Client: The target is the Rieske domain-containing protein from a Planctomycetota bacterium, possibly one domain of it, with the sequence MGYVSIGKLEDFADGKGSEVLVGARRIAVFRSGSTIRAIKNICPHEGDLLHRCAPKDGAAVCLGHGWRFSLETGACLKGNPESRVAVYPARVNSGEVEIDLG
The binder is an antibody Fv, and its starting heavy chain (H:) and light chain (L:) read VH: QVQLLESGGKLVKPGGSLRLSCAASGFYVNLFPMIWIRQAPGKGLEWISYISAEDGKTIYADSLMGRFTISRDNAKNSLYLQMNSLRTEDTAVYYCARVLIRYDYRGRLSIRLDHWGQGTLVTVSS VL: DIVMTQSPLSLPVTPGEPASISCRSSQSLLRSKGVNLLEWYLQKPGQSPQLLIYLASNRASGVPDRFSGSGSGTDFTLKISRVEAEDAGVYYCMQSLTNRFTFGGGTKVEIK

This is the structural model for those sequences.
């Protein structure tokens, strides 16, 4: 339990999403400048990957059906309000991106 | 801070056995694929073994002829290399490394060995 | 296994001059979506190898822009536009198309 290195900040494209494999977890990582946000990469509706579209208004956008999930809370902001995705707290430590797996 | 630290390298007679350790910090060894690579004195890098994340599937270089076993201990956050039936040609510095797997926004795969240990020297000599 | 062949084996270079290193694979490293699963590593004297280039042409974190990678399929090149003293060491290409990674034999860059 704790923060796990997932690579260097400079290797994440600014303004874009990436997927990182961490064990069995598929994690969407979004970079904005020096800020990193990380969520479960799988849309709960039909399993589309959430990292493929740039975030809008602080939310991940599912390209399949237009659902949106808050990068802060994981709450579904557009789509089924009962849906959510896991959020992984993230930080940058001496250029290394780390996420808290809970 | 990510660190990998190999240990256990020493002088061993031909036919002997030795277990190398690789202690990890900054990540958990079961959450990323891990590898062993060796470098004989004055020679190039040779990949020797791979263990997958989670399910722990193992792959070995054919040159090892079944004499080595990669494993890990998640409680100690450590990777191991059990070496048996050692030969003089096994004399090398042994490195462990982490494998990082990513897909970019367009789904393009990249694989890299992003962290390496400092190595531990194994000498096989009579 | 995929055989990786580097040339030259040794490359003495005057500081400020360019350097070029070739790597050839026994089979194509090109994967779907147009990516080549080839990496370059530098091992400086007395150090562990460090990543320079991934996906044939992408510089890793902290790598100066004087380093560039190119190529596709079976033929790849690493170039250093103006060699500096700190660039001395052995350069290795590696294929990551399979989990049975293989390295080129190395190219030793020496500063004259």
């Amino acid at each position: 339990m704790g923060y796990v290195s997932i690579g260097k900040l400079e290797d994440f494209a600014d303004g874009k999403g990436s997927e990182v494999l961490v064990g069995a977890r598929r994690i969407a990582v979004f970079r904005s400048g020096s800020t990193i946000r990380a969520i479960k990469n799988i849309c709960p509706h039909e399993g589309d990957l959430l990292h493929r579209c740039a975030p809008k208004d602080g939310a991940a956008v599912c390209l399949g059906h237009g659902w949106r999930f808050s990068l802060e809370t994981g709450a579904c902001l557009k789509g089924n309000p009962e849906s959510r995705v896991a959020v992984y707290p993230a930080r940058v430590n001496s250029g290394e991106v780390e996420i808290d797996l809970g | 801070q990510v660190q990998l630290l190999e240990s256990g390298g020493k002088l061993v007679k031909p036919g002997g056995s030795l277990r190398l350790s690789c202690a990890a910090s900054g990540f958990y060894v079961n959450l990323f694929p891990m590898i062993w690579i060796r470098q004989a004195p004055g020679k190039g890098l040779e990949w020797i073994s791979y263990i997958s994340a989670e399910d722990g599937k193992t792959i070995y270089a054919d040159s090892l002829m079944g004499r080595f076993t990669i494993s890990r201990d998640n409680a100690k956050n450590s990777l191991y290399l059990q070496m048996n039936s050692l030969r003089t040609e096994d004399t090398a510095v042994y490195y462990c490394a982490r494998v990082l797997i990513r897909y970019d926004y367009r789904g393009r795969l990249s694989i890299r060995l992003d962290h390496w240990g400092q190595g531990t020297l194994v000498t096989v000599s009579s | 296994d995929i055989v990786m062949t580097q040339s030259p084996l040794s490359l003495p270079v005057t500081p400020g001059e360019p350097a070029s290193i070739s790597c050839r694979s026994s089979q194509s490293l090109l994967r779907s979506k147009g990516v080549n699963l080839l990496e370059w590593y530098l091992q400086k004297p007395g150090q562990s190898p460090q990543l320079l280039i991934y996906l044939a042409s992408n510089r890793a974190s902290g790598v100066p822009d004087r380093f560039s990678g190119s190529g596709s399929g079976t033929d790849f090149t690493l170039k250093i536009s103006r060699v500096e003293a700190e660039d001395a060491g052995v350069y290795y290409c590696m294929q990551s198309l399979t989990n049975r990674f293989t390295f080129g034999g190395g190219t030793k860059v020496e500063i004259k």
Residues are counted straight along each chain. Where does the antibody sit?

Consultant: Mostly on the target's strands around Val4 to Ile6 and Glu19 to Gly23, with Asp11, His51 and Glu96 nearby. The heavy chain makes most of the contacts; the light chain adds a few near Lys8 and Glu10. Structures and rankings alike are computed, each effect coming from comparing a structure prediction model's interface scores, and nothing here is measured.

Client: The first design carries three mutations: lysine in place of H:Ala53, glutamine in place of H:Leu100 and tyrosine in place of L:Ser61. How does it fare?

Consultant: It ranks far lower than the parent sequence, which stays. H:Leu100 packs against target Ile6; glutamine instead bonds to that residue's backbone. L:Tyr61 keeps its neighbors Lys8 and Glu10 but loses serine's hydrogen bond to Glu10. H:Lys53 actually gains contacts, at Leu21 and Gly23. A polar side chain probably suits greasy Ile6 poorly, though the three effects can't be separated.

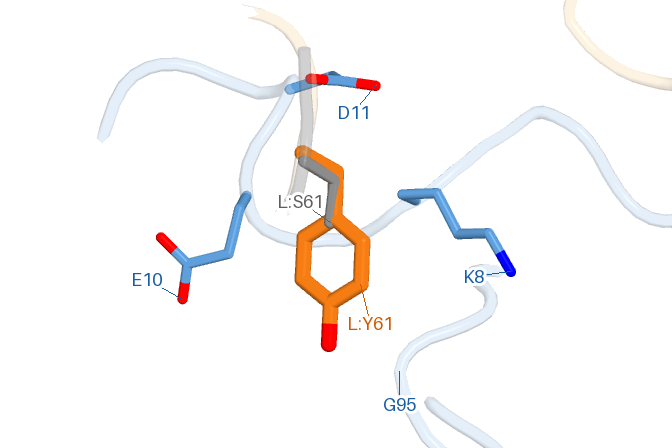
Tyrosine (orange) in place of L:Ser61 (gray), near target Lys8, Glu10, Asp11 and Gly95 (blue). The close-ups each come from a single predicted structure, whose polar contacts are dashed; only those that persist from model to model count as bonds in the text.

Client: Next, glycine in place of H:Phe32, arginine in place of H:Glu54 and glutamine in place of H:Arg98?

Consultant: This combination is predicted to be strongly damaging, so the parent sequence stands. There, H:Phe32 covers target Val4 and Val22, H:Glu54 bonds to the backbone of Ala24, and H:Arg98 bonds to Ser5. The model can't place any of the replacements with confidence. Glycine has no side chain to cover the valines, which may be part of the loss.

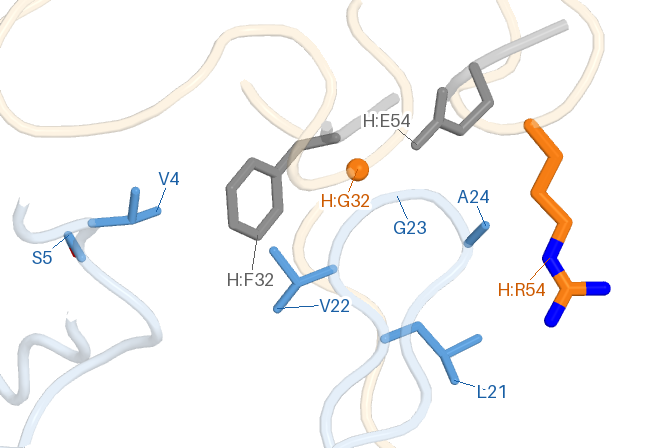
Arginine in place of H:Glu54 and glycine in place of H:Phe32, laid onto the earlier design's pose near target Val4, Val22 and Ala24.

Client: What about proline in place of H:Ala53 with lysine in place of H:Arg112?

Consultant: The pair is predicted to be advantageous and becomes the parent sequence. H:Pro53 only grazes target Gly23, as alanine does. H:Lys112 keeps arginine's salt bridge with Asp11, as its positive charge would suggest. L:Lys33 also no longer sits close to Arg52, a like charge, which may help. The contacts don't show which mutation matters more.

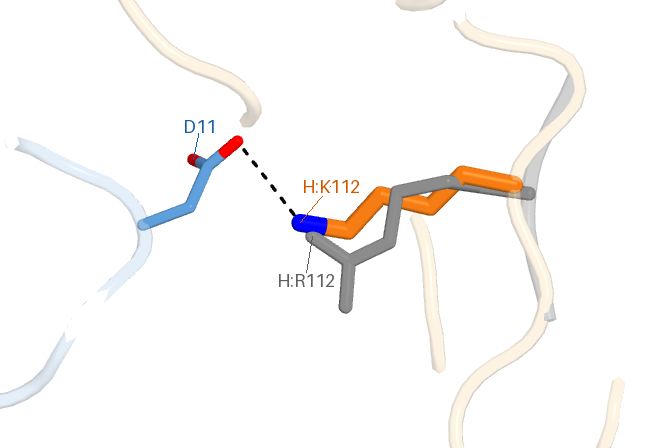
Lysine in place of H:Arg112, beside target Asp11.

Client: Then histidine in place of H:Tyr103 and glutamine in place of H:Tyr105?

Consultant: The design ranks far lower, and the parent sequence is kept. H:Tyr103 packs on target Glu19 and Leu21 and pairs backbone to backbone with Glu19; H:Tyr105 packs on Lys16 and pairs likewise with Gly17. Neither replacement holds a steady contact. Both are smaller than tyrosine, so lost packing is a plausible cause.

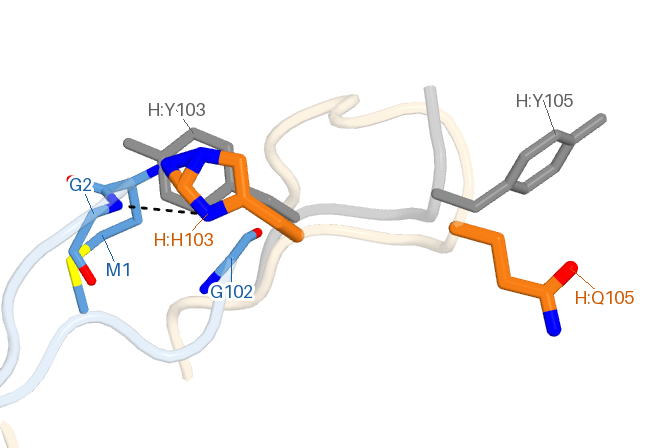
Histidine in place of H:Tyr103 and glutamine in place of H:Tyr105, with the old binder laid onto the new pose, near target Met1, Gly2 and Gly102.

Client: Suppose serine replaces H:Asp104 and aspartate replaces H:Tyr105?

Consultant: That is also predicted to be strongly damaging; the parent sequence doesn't change. H:Ser104 retains the bond its backbone makes to target His51. H:Asp105 still touches Lys16 and reaches Arg52, but the backbone pairing with Gly17 disappears, and H:Arg98 loses its side-chain contacts with Ser5. Opposite charges near Lys16 and Arg52 evidently don't make up for the rest.

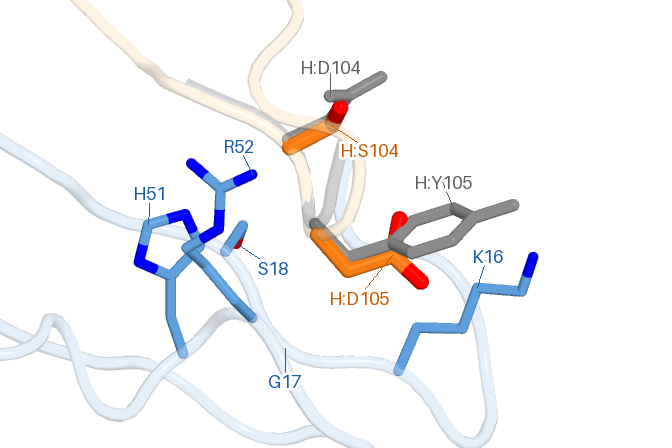
Aspartate in place of H:Tyr105 and serine in place of H:Asp104, near target Lys16, Gly17, His51 and Arg52.

Client: How about phenylalanine in place of H:Pro53, plus asparagine in place of H:Asp114?

Consultant: Far below the parent sequence, which remains. H:Phe53 gains packing on target Gly23 and Ala24, yet H:Glu54 loses its bond to Ala24's backbone, perhaps crowded out by the bulky ring. H:Asp114 sits near Glu96, a like charge, but removing that charge leaves asparagine without a steady contact and doesn't rescue the design.

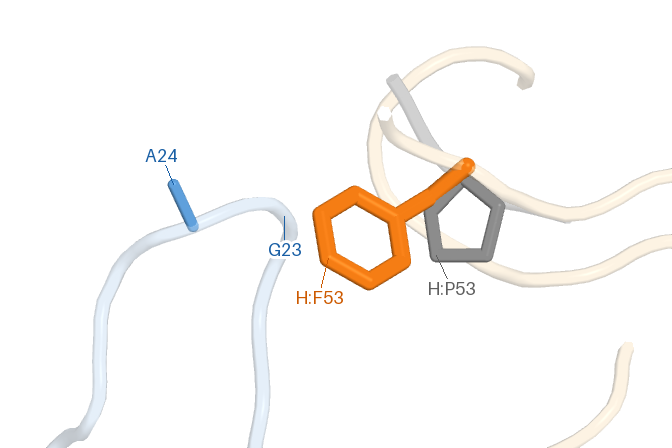
Phenylalanine in place of H:Pro53, near target Gly23 and Ala24.

Client: And lysine in place of H:Leu31, threonine in place of H:Arg98 and asparagine in place of L:Ser61?

Consultant: This one is predicted to be strongly damaging and isn't carried forward. H:Leu31 packs on target Met1, Val22 and Gly23, H:Arg98 bonds to Ser5, and L:Ser61 bonds to Glu10. None of the new residues is placed reliably. A charged lysine is likely a poor match for Met1 and Val22, but the other two mutations may share the blame.

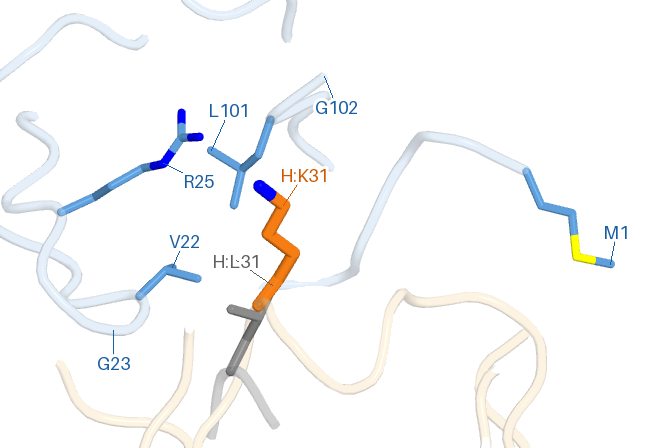
Lysine in place of H:Leu31, near target Met1, Val22, Gly23 and Arg25.

Client: Now glycine in place of H:Ser52 and valine in place of H:Ile101?

Consultant: Both are predicted to be tolerated: the design ranks level with the parent sequence, which is retained. Position H:52 has no steady target contact before or after. H:Val101 keeps isoleucine's packing on target Leu21 and the backbone pairing there, as expected for two similar greasy side chains.

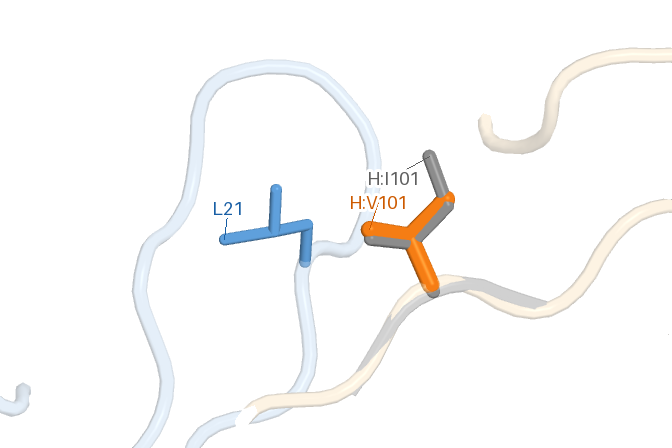
Valine in place of H:Ile101, beside target Leu21.

Client: What of glutamine in place of H:Tyr28 and glycine in place of H:Arg102?

Consultant: The ranking falls far below the parent sequence, so neither is adopted. H:Tyr28 packs on target Met1 and Val4 and bonds to Gly2's backbone. H:Arg102 packs on Asp11, Phe12 and Val20 and bonds to Asp11's backbone. Neither replacement gets a trustworthy position. Glycine offers no side chain to fill the space by Phe12 and Val20, a likely contributor.

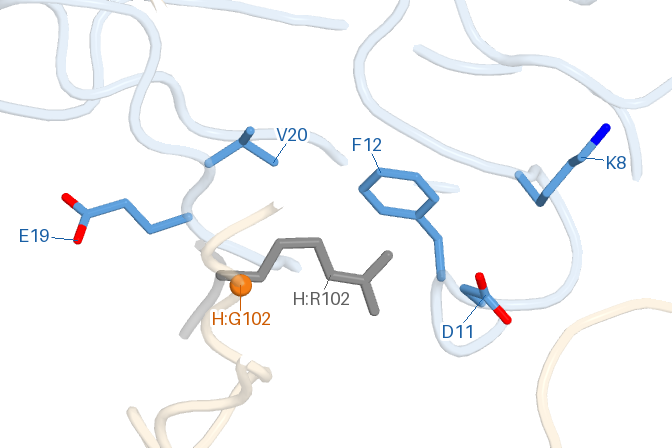
Glycine in place of H:Arg102, laid onto the earlier design's pose near target Asp11, Phe12 and Val20.

Client: Leucine in place of H:Tyr28, with glycine in place of H:Tyr103?

Consultant: Again strongly damaging by prediction, and the parent sequence holds. Leucine could still be greasy beside target Met1 and Val4, but it can't make tyrosine's bond to Gly2's backbone. Glycine removes the side chain packed on Glu19 and Leu21. With both residues poorly resolved in the model, the loss can't be divided between them.

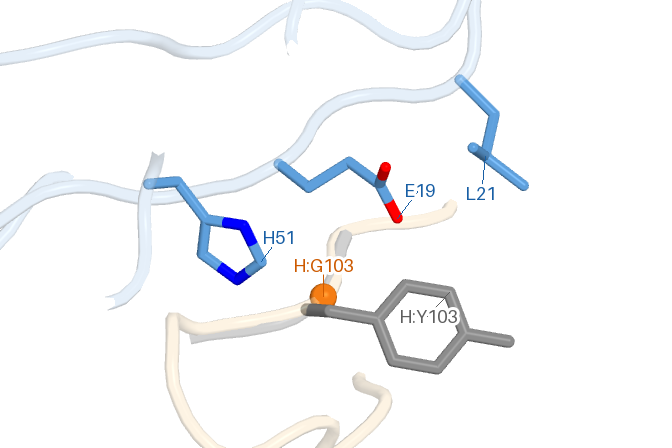
Glycine in place of H:Tyr103, laid onto the earlier design's pose near target Glu19, Leu21 and His51.

Client: Does valine in place of H:Tyr28 with tryptophan in place of H:Tyr103 do anything different?

Consultant: It ranks lower, though not by the widest margin, and the parent sequence stays. H:Trp103 preserves the packing on target Glu19 and Leu21 and the backbone pairing with Glu19. H:Val28 keeps Val4 but loses Met1 and the bond to Gly2. The contacts therefore point to position H:28, without proving it.

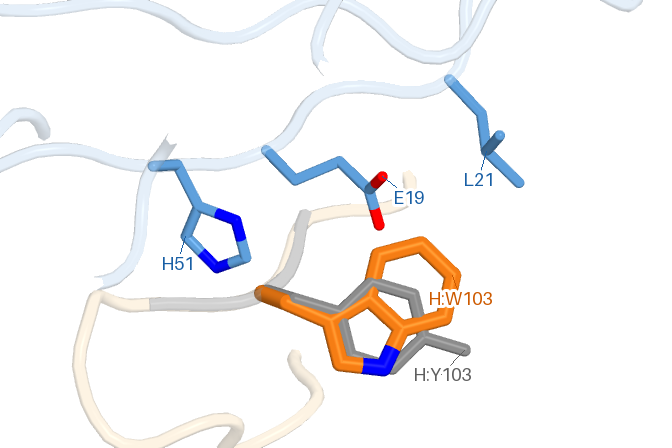
Tryptophan in place of H:Tyr103, near target Glu19, Leu21 and His51.

Client: Isoleucine in place of H:Leu31 and aspartate in place of H:Arg102?

Consultant: Predicted to be strongly damaging; the parent sequence is unchanged. Isoleucine is as greasy as leucine, so the more suspect mutation is aspartate, which puts a negative charge where arginine lies against target Asp11. That is only an inference, since neither new residue is confidently modeled.

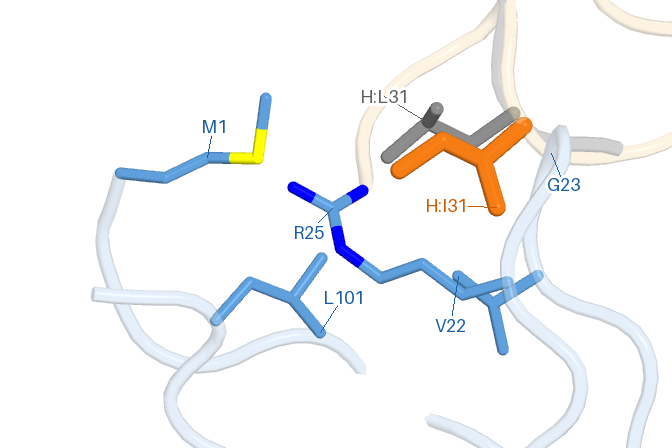
Isoleucine in place of H:Leu31, laid onto the earlier design's pose near target Met1, Val22 and Gly23.

Client: Lysine in place of H:Leu31 once more, now with glycine in place of H:Tyr103?

Consultant: Far lower than the parent sequence, which is kept. The design gives up leucine's packing on target Met1, Val22 and Gly23 together with tyrosine's on Glu19 and Leu21. The model is unsure of both new residues. Charge in a greasy patch and a missing side chain could each contribute.

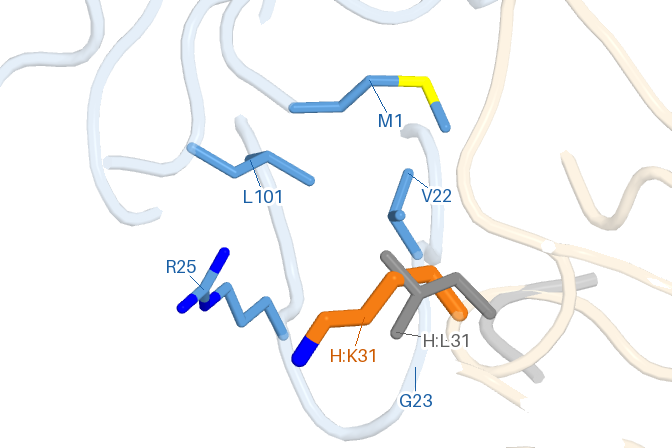
Lysine in place of H:Leu31, near target Met1, Val22, Gly23 and Leu101.

Client: Threonine in place of H:Gly26 and isoleucine in place of H:Arg102?

Consultant: This design ranks higher and becomes the parent sequence. H:Thr26 keeps the backbone pairing with target Ser5. H:Ile102 gives up arginine's bond to Asp11's backbone but still packs on Asp11, Phe12 and Val20. A greasy side chain plausibly suits Phe12 and Val20, though threonine may also share the credit.

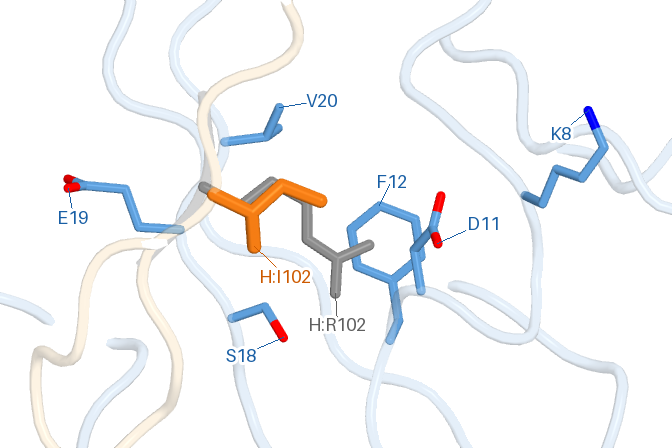
Isoleucine in place of H:Arg102, near target Asp11, Phe12 and Val20.

Client: Then phenylalanine in place of H:Ile102, and arginine in place of H:Tyr105?

Consultant: It is predicted to be strongly damaging and is dropped. H:Phe102 stays on target Phe12 and Val20, trading Asp11 for Ser18. H:Arg105 keeps the backbone pairing with Gly17 but brings a positive charge close to Lys16 and Arg52. That repulsion is a reasonable suspect, while the larger ring at H:102 remains another.

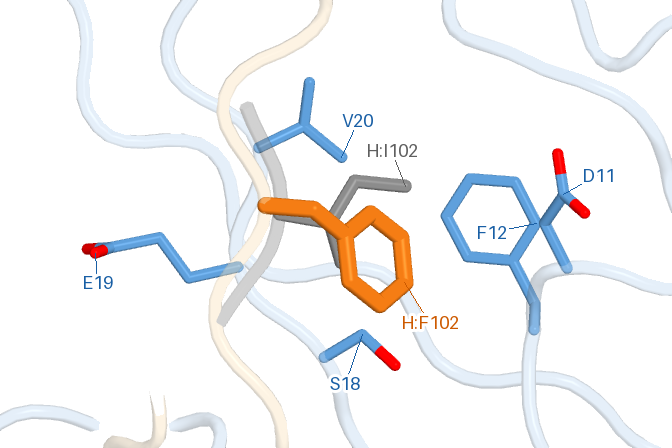
Phenylalanine in place of H:Ile102, near target Asp11, Phe12, Ser18 and Val20.

Client: Leucine in place of H:Phe32, lysine in place of H:Arg98 and leucine in place of H:Gly107?

Consultant: The design ranks far lower, leaving the parent sequence in place. H:Leu32 loses phenylalanine's packing on target Val4 and Val22, and H:Lys98 loses arginine's bonds to Ser5 despite having the same charge. H:Leu107 finds no steady contact, as glycine did. Leucine's smaller size may explain the thinner cover over the valines.

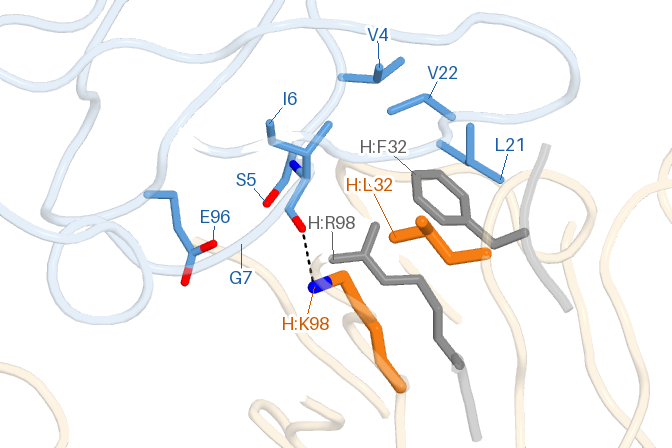
Leucine in place of H:Phe32 and lysine in place of H:Arg98, near target Val4, Ser5 and Val22.

Client: Leucine in place of H:Phe27, aspartate in place of H:Gly107 and lysine in place of L:Asn99?

Consultant: Together they are predicted to be advantageous, and this is the new parent sequence. H:Asp107 forms a salt bridge with target Arg52 and a hydrogen bond with His51, where glycine made no steady contact. H:Leu27 only skims Val4, and L:Lys99 doesn't touch the target. H:Ile101 loses its backbone pairing with Leu21, so the gain isn't free. Opposite charges make H:Asp107 the likeliest source, but no design tests it alone.

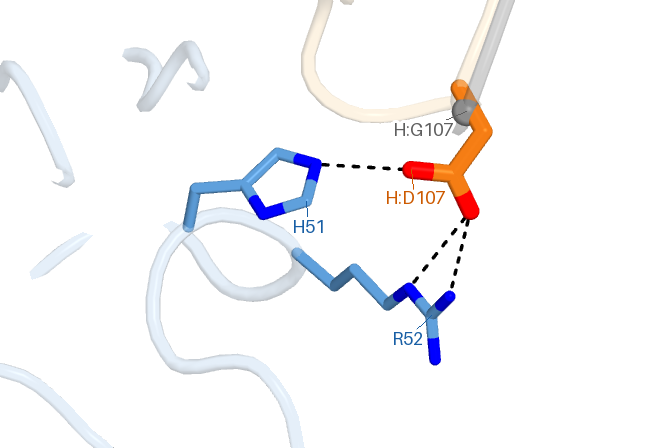
Aspartate in place of H:Gly107, near target His51 and Arg52.

Client: And proline in place of H:Tyr28 with aspartate in place of H:Leu31?

Consultant: It ranks lower, so the parent sequence stands. H:Pro28 still packs on target Met1 and Val4 but lacks tyrosine's bond to Gly2's backbone. H:Asp31 keeps Val22, Gly23 and the backbone pairing, losing Met1. A negative charge against Val22 is probably unwelcome, though either mutation could be responsible.

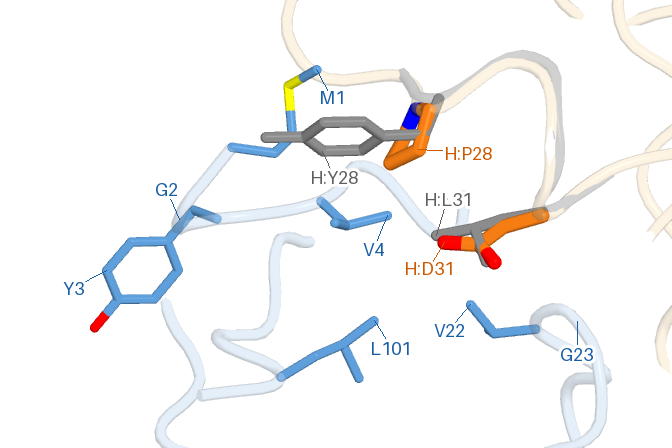
Aspartate in place of H:Leu31 and proline in place of H:Tyr28, near target Met1, Gly2, Val4 and Val22.

Client: Which design ends up best overall?

Consultant: The one that introduced H:Asp107, which also carries H:Leu27, L:Lys99, H:Thr26, H:Ile102, H:Pro53 and H:Lys112. It is predicted to rank far above the start, and its sequence is VH: QVQLLESGGKLVKPGGSLRLSCAASTLYVNLFPMIWIRQAPGKGLEWISYISPEDGKTIYADSLMGRFTISRDNAKNSLYLQMNSLRTEDTAVYYCARVLIIYDYRDRLSIKLDHWGQGTLVTVSS VL: DIVMTQSPLSLPVTPGEPASISCRSSQSLLRSKGVNLLEWYLQKPGQSPQLLIYLASNRASGVPDRFSGSGSGTDFTLKISRVEAEDAGVYYCMQSLTKRFTFGGGTKVEIK

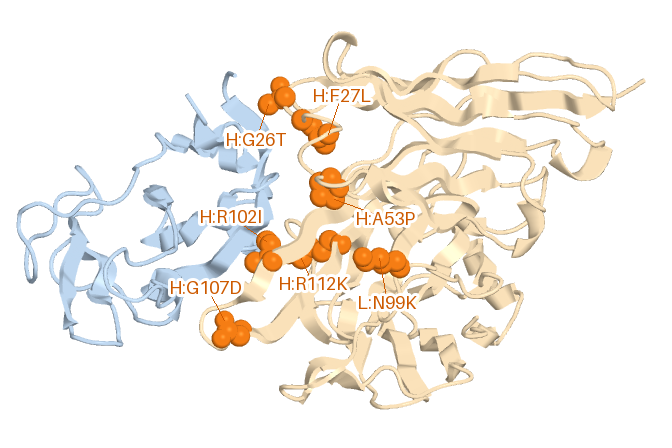
The whole final complex, target pale blue and binder pale orange, with side chains that differ from the start as orange spheres.

Client: So what does this target want from a binder?

Consultant: The predictions favor greasy cover over its strands: leucine at H:31 by Met1 and Val22, phenylalanine at H:32 by Val4 and Val22, and leucine at H:100 by Ile6. At H:28, tyrosine both packs and bonds to Gly2's backbone; all four replacements tried there rank lower, always alongside another mutation. Tyrosines also look best at H:103 and H:105, arginine at H:98 by Ser5, and serine at L:61 by Glu10, with the same caveat. Isoleucine or valine serves at H:101.

Charge should answer charge: a positive residue at H:112 for Asp11, and probably aspartate at H:107 for Arg52 and His51. At H:102, isoleucine appears in a better design, while glycine, aspartate and phenylalanine appear only in worse ones. Small proline at H:53 is favored over lysine or phenylalanine, and H:Glu54 beside it is best left alone. The things to avoid are charge against Met1 and Val22, extra positive charge near Lys16 and Arg52, and glycine where a side chain does the packing.